# Reshaping a minibinder against TrbI

The binder covers a long, helical surface of the conjugal transfer protein TrbI, where hydrophobic side chains lie among polar and charged ones. Every structure and binding outcome here is computed, not measured.

Target sequence: MSWTDGRKRSVIKKVAFTPDEWDRVEAVLTEVRGYRSMTWNEFASRSVLGKRIVRVVLPFDPKRVTREINKLGVNVNQIAARVNAQDYATLAEVEETRRLLSQVQEQLHECWQLMKRDEC

Starting binder, 75 residues in three helices: SLLEEAKLLLEFATILRRKALRFLEGFLNGEVTREKAIEFMEEAVEELEEVLKDKDNPELEEIIENFKEIIEENQ

This is the structural model for those sequences.
Amino acid sequence: MSWTDGRKRSVIKKVAFTPDEWDRVEAVLTEVRGYRSMTWNEFASRSVLGKRIVRVVLPFDPKRVTREINKLGVNVNQIAARVNAQDYATLAEVEETRRLLSQVQEQLHECWQLMKRDEC
Amino acid sequence: SLLEEAKLLLEFATILRRKALRFLEGFLNGEVTREKAIEFMEEAVEELEEVLKDKDNPELEEIIENFKEIIEENQ
Repeated sequence: MSWTDGRKRSVIKKVAFTPDEWDRVEAVLTEVRGYRSMTWNEFASRSVLGKRIVRVVLPFDPKRVTREINKLGVNVNQIAARVNAQDYATLAEVEETRRLLSQVQEQLHECWQLMKRDEC
Repeated sequence: SLLEEAKLLLEFATILRRKALRFLEGFLNGEVTREKAIEFMEEAVEELEEVLKDKDNPELEEIIENFKEIIEENQ
């Protein structure tokens, strides 16, 4: 067994829930996962230790923006691989790269502008 | 030289995407602070300026200037 091998959480304890208790736990975890990434282990340990799970109200959806940037990055990587392998670039490849860069920049600029307004 | 421009744009996009993903990871992990956001932007500007060192590309320079304005407005 290497379940704890290389993991930061190595002390494992079992907890049992009634079906009603689990439904309530799952509802809370689902709500938290709507605004931040959190594993079951992280959620459970923070809850037991009495730590606050800060709800960050964001004016944008970071999961959606991350997906868009990853999708754009796949296209950038494909163009880079082709340009590097062929050792030339077409005008179409340059224009597509410029378009992808603009889209990445727009996503980031919007996120950073919103951070400017979110003063806590 | 289309090849030189494509390589410059691709390097710029790769750096920008990497910094963007690190920035968004902070939000998803609930570790974002104003100071950390500014630090990420400053690091991005430093890397992007190195890529443009001794190169003339007004479009890319504008992107860097936009980030610098955000940094100045948030200090």

Each design makes replacements in the incumbent, the best binder so far, and is compared with it. Replacements carry forward only when a design becomes the incumbent.

## Design 1

Is L16I positive, negative or null for predicted affinity? Null, most likely. In helix 1, isoleucine trades leucine's contacts with target Gln105 and Leu108 for Val104, apparently an even exchange.

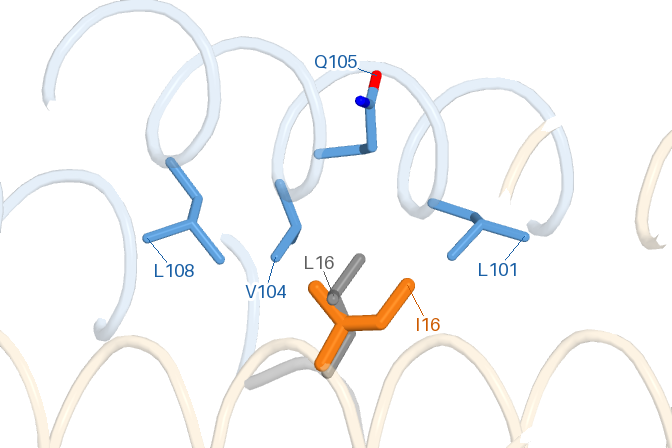
L16I near target Val104, Gln105 and Leu108, with the old side chain gray, the new orange and target residues blue. In every panel, a dashed line is a polar contact in that particular model; the discussion ignores those that don't recur across predictions.

## Design 2

Is A20F/L21Y/N29Y/G30Y worth pursuing? No, it is predicted to bind worse. Binder Phe20 reaches further, to target Val65 and Cys111, and binder Tyr21 hydrogen-bonds to target Asn70. These gains leave the decline unexplained.

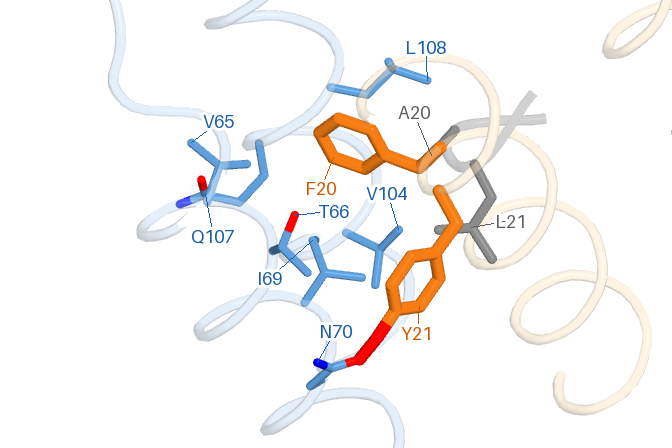
A20F/L21Y near target Val65, Ile69, Asn70 and Leu108.

## Design 3

Does E5L/R34M/I63A bind less well than the incumbent? No, about as well, by prediction. The salt bridge to target Arg98 and hydrogen bond to Lys116 disappear, perhaps offset in helix 2 by Met34 meeting target Met115.

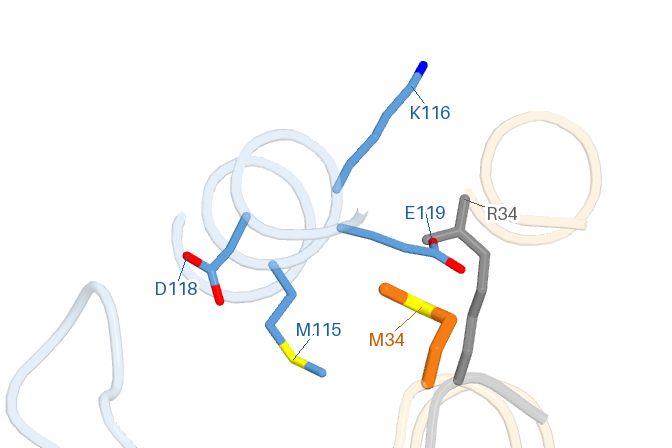
R34M near target Met115, Lys116 and Glu119.

## Design 4

How does L10A/L16R/I70M rate for predicted affinity? Strongly negative, most likely. No reliable bound arrangement emerges. Binder Leu10 had nestled among target Val76, Ile79 and Val83, and binder Leu16 against target Leu108, so shrinking one and charging the other may undermine hydrophobic packing.

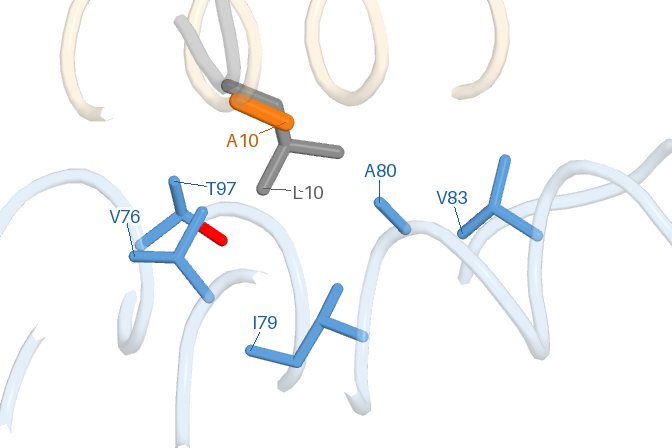
L10A with target Val76, Ile79 and Val83.

## Design 5

Is K7R/F27Y/I70M worth pursuing? Yes, it is predicted to bind better and becomes the incumbent. Binder Arg7 forms a salt bridge with target Asp87, which lysine only grazed. The ring at 27 moves from target Pro62 to Met115 and hydrogen-bonds to Asp118, while binder Met70 retains target Trp112. Polar links near both ends of helix 1 may help, though no replacement is isolated.

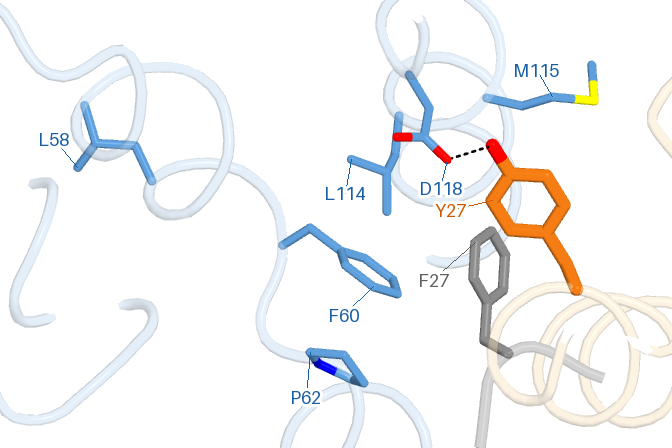
F27Y near target Pro62, Met115 and Asp118.

## Design 6

Does E5K/L21V/E73F bind less well than the incumbent? No, modelled binding holds. Salt bridges to target Arg98 and Lys116 vanish, and binder Lys5 puts a like charge beside that arginine, suggesting these pairings are dispensable.

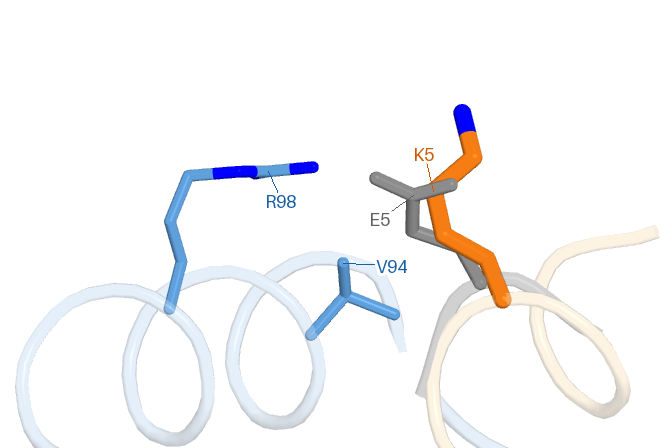
E5K near target Val94 and Arg98.

## Design 7

Is L3V/R7Q/E59T/E73A positive, negative or null? Strongly negative for predicted affinity. Salt bridges to target Asp87, Arg98 and Lys116 go together, and the binder's shorter Val3 also leaves target Asp87. The losses may be cumulative.

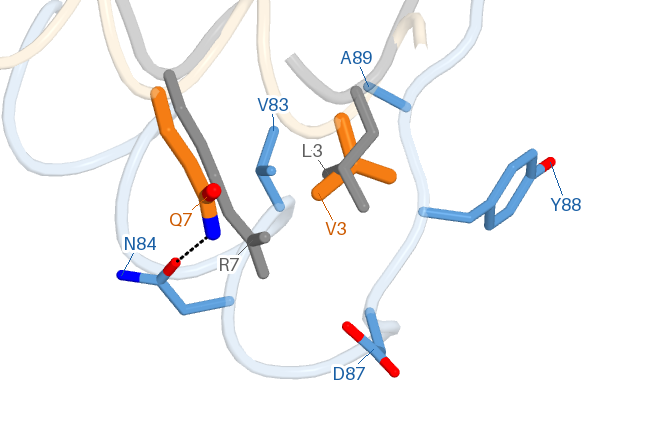
L3V/R7Q near target Asn84, Asp87 and Tyr88.

## Design 8

Is F23L/E59Y/I63M worth pursuing? Not for predicted binding, which hardly changes. Binder Leu23 keeps target Trp112 and Met115, while in helix 3, Met63 keeps target Leu101 and Gln105. Other hydrophobic shapes seem to serve here.

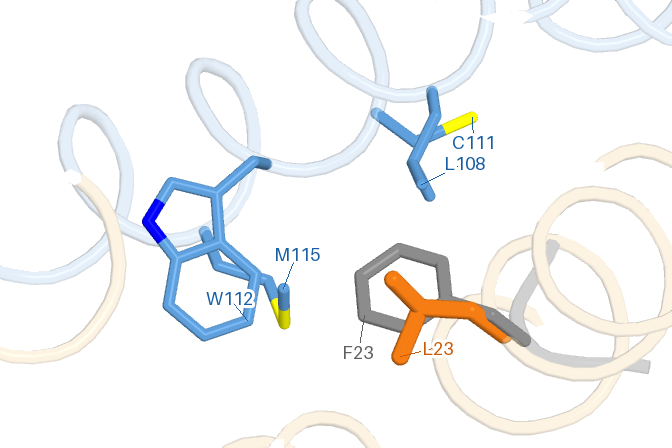
F23L near target Cys111, Trp112 and Met115.

## Design 9

Does L2E/Y27H/F67S bind less well than the incumbent? No, they are predicted to be comparable. Histidine preserves tyrosine's hydrogen bond to target Asp118 and glutamate still meets Val94, although the small serine loses Leu108.

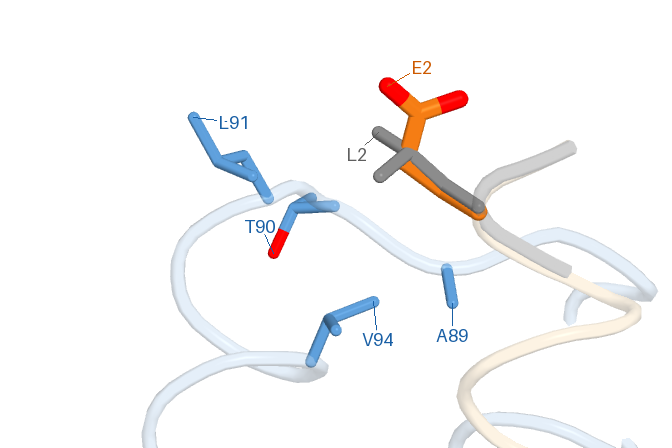
L2E near target Ala89, Leu91 and Val94.

## Design 10

How does R7Q/F23Y/L24Y/Y27V rate for computed affinity? Probably null. Links to target Asp87 and Asp118 disappear, but the new tyrosines hydrogen-bond to the target backbone at Cys111 and Pro62, possibly compensating.

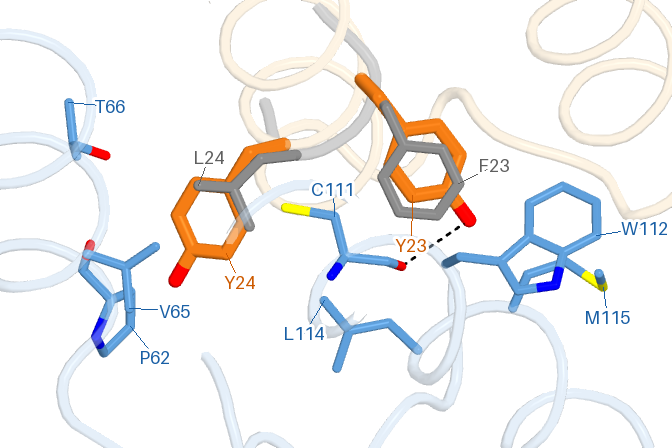
F23Y/L24Y near target Pro62 and Cys111, with the old binder overlaid on the new pose.

## Design 11

Is L2I/A6L/L9W/Y27V worth pursuing? No, predicted binding weakens. Binder Leu6 and Trp9 add contacts, including target Ile79 and Leu101 respectively, but binder Leu10 loses target Val76. Extra bulk may disturb the seating of helix 1.

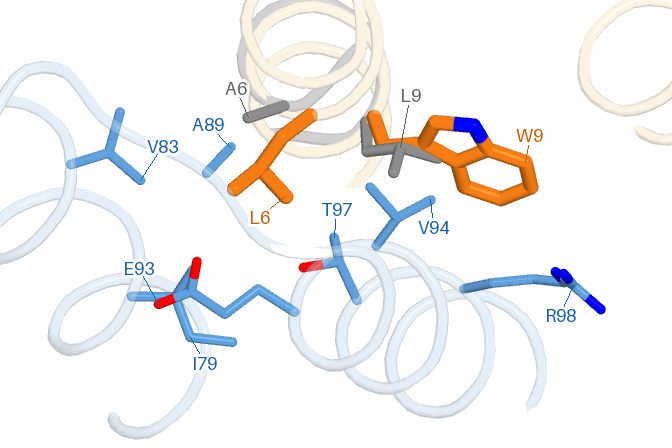
A6L/L9W near target Ile79, Val94 and Arg98, with the old binder overlaid on the new pose.

## Design 12

Does L2I/L3Y/L21F bind less well than the incumbent? Yes, by prediction. Binder Tyr3 gains target Val83, but binder Arg7 exchanges its salt bridge with target Asp87 for a hydrogen bond to Asn84, perhaps a poor trade.

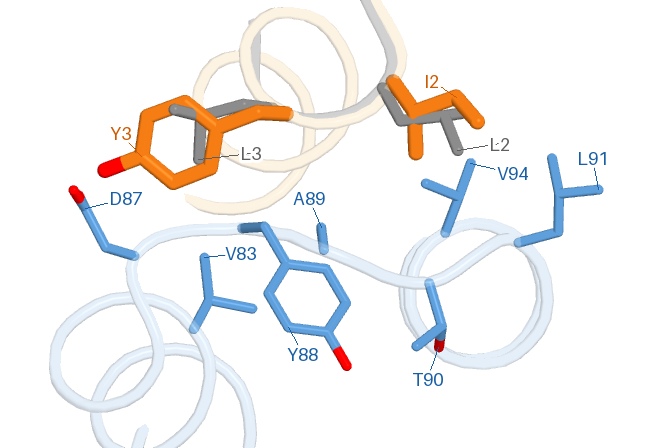
L2I/L3Y near target Val83, Asp87 and Leu91, with the old binder overlaid on the new pose.

## Design 13

Is E5D/L9M/L10I/E59N positive, negative or null for predicted affinity? Most likely null. Target Arg98 loses its acidic partners. Binder Ile10 retains target Ile79 and Ala80, and the flexible methionine spreads onto Val94 and Leu101, possibly making up for lost packing.

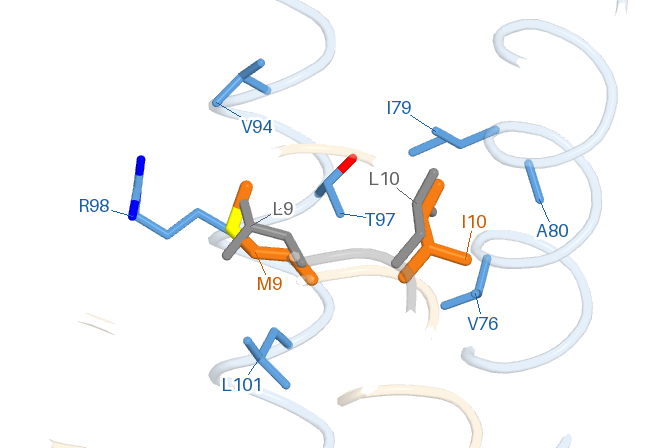
L9M/L10I near target Ile79, Ala80, Val94 and Leu101.

## Design 14

Is L3M/L10A/R34Y worth pursuing? No, it is expected to bind worse. Alanine scarcely reaches the patch around target Val76 and Ala80, probably leaving a gap. Salt bridges to target Asp87 and Glu119 also go, so blame may be shared.

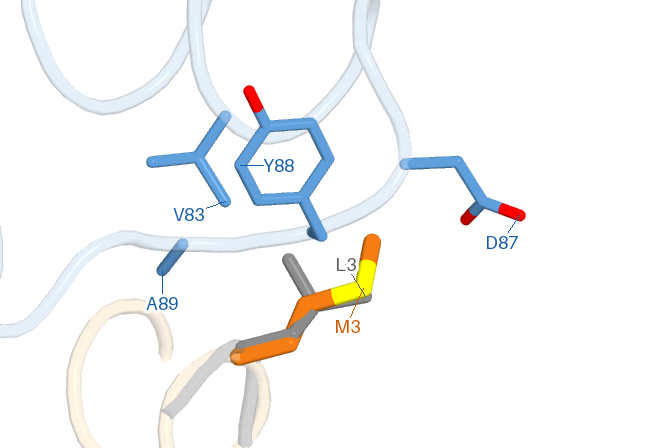
L3M near target Val83, Asp87 and Tyr88, with the old binder overlaid on the new pose.

## Design 15

Does L3F/R34G/A37T/E59N bind less well than the incumbent? Yes, modelled binding falls. As with tyrosine and methionine, phenylalanine at 3 reaches target Val83 while binder Arg7 loses its salt bridge. Polar links to target Arg98, Asp118 and Glu119 also break, obscuring the cause.

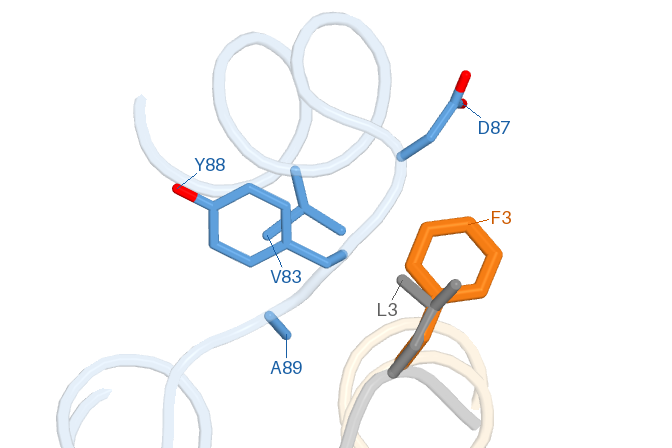
L3F near target Val83, Asp87 and Tyr88.

## Design 16

How does F67Y rate for predicted affinity? Positive, most likely, making this the incumbent. The helix 3 ring stays against target Leu108, and its added hydroxyl offers a hydrogen bond to Gln105. This lone replacement earns the credit, plausibly through that bond.

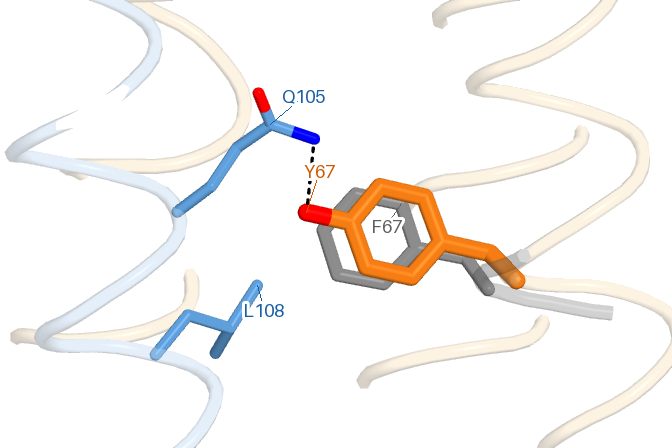
F67Y near target Gln105 and Leu108.

## Design 17

Is R17Y/L21R/T33S worth pursuing? Not for binding, which is predicted to stay level. Binder Tyr17 gains target Val104 and a hydrogen bond to Asn77. Hydrogen bonds to target Gln105 and the Ile69 backbone are lost, perhaps cancelling the gain.

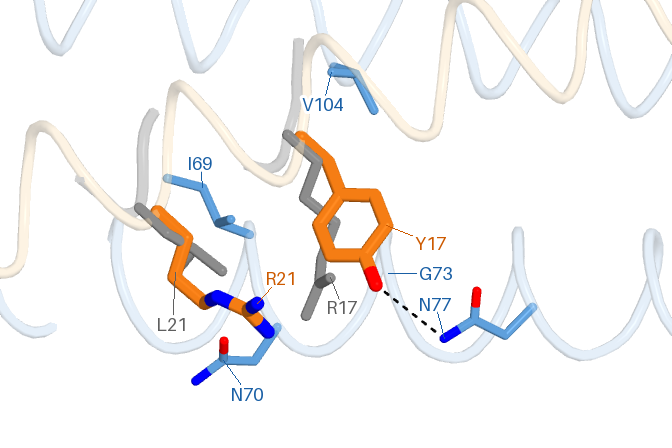
R17Y/L21R near target Ile69, Asn77 and Val104.

## Design 18

Does L16I/R17Y/F23M/V32G bind less well than the incumbent? No, it is predicted to bind better and takes its place. Binder Ile16 and Tyr17 both meet target Val104, and the tyrosine again bonds to Asn77. Binder Met23 adds target Leu108 and Trp112. Beside the new glycine, binder Thr33 makes a backbone hydrogen bond with target Met115, perhaps helped by a more flexible loop.

Neither L16I alone nor R17Y in other company helped earlier, so the gain may come from the other replacements or the combination.

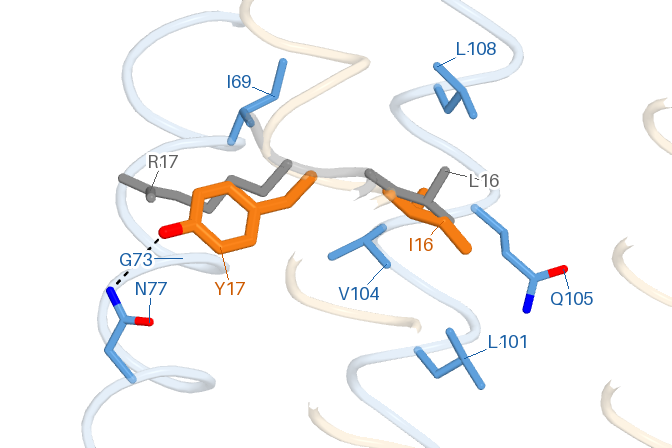
L16I/R17Y near target Asn77, Val104 and Leu108.

## Design 19

Is I16R/L21R/I63V positive, negative or null for predicted affinity? Strongly negative, most likely. Binder Arg16 hydrogen-bonds to target Gln105 and the Leu101 backbone, but placing its charge among hydrophobic residues is probably costly. Binder Tyr17 also loses target Asn77 and Val104, and binder Val63 makes no lasting contact.

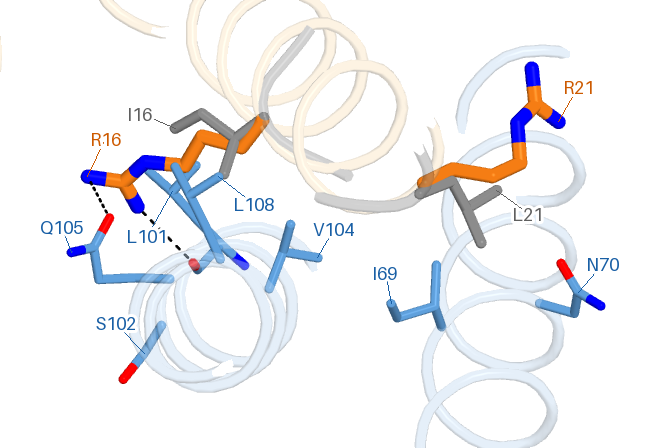
I16R/L21R near target Ile69, Leu101, Val104 and Gln105.

## What TrbI wants from a binder

Design 18 is the best overall, with a confidently modelled interface and far better predicted binding than the start. It carries K7R/L16I/R17Y/F23M/F27Y/V32G/F67Y/I70M.

Final sequence: SLLEEARLLLEFATIIYRKALRMLEGYLNGEGTREKAIEFMEEAVEELEEVLKDKDNPELEEIIENYKEMIEENQ

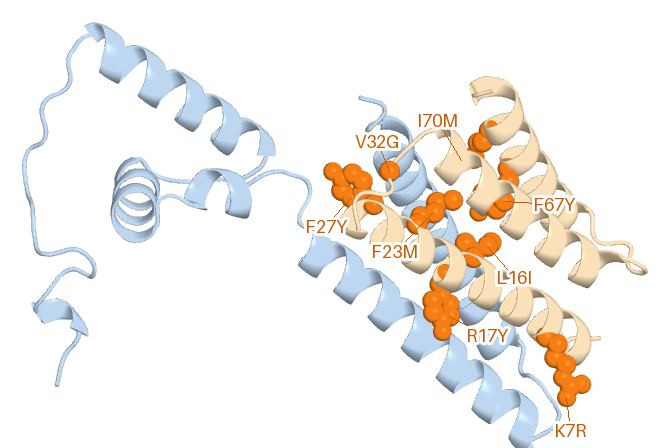
The final complex, with the target pale blue, the binder pale orange and side chains that differ from the start as orange spheres.

The predictions favor a hydrophobic face along helix 1: leucine at 3 against target Tyr88, leucine or isoleucine at 10 against Ile79 and at 16 near Val104 and Leu108, and a side chain such as methionine at 23 beside Trp112 and Met115. From the other helices, binder Met41 and Met70 help cover target Trp112.

They also favor rings that combine packing with a polar tip. Tyrosine at 67 has the cleanest support, while tyrosines at 17 and 27 arrived in groups, as did arginine at 7 and glycine at 32. The hydrogen bonds from 27 and 67 are absent from the final model, so neither appears essential. Salt bridges to target Arg98 look optional.

The predictions argue against alanine at 10, arginine at 16 and replacing leucine at 3. Every design containing one of these fared worse, although always alongside other replacements. Added bulk also deserves caution, since new contacts repeatedly came with weaker predicted binding.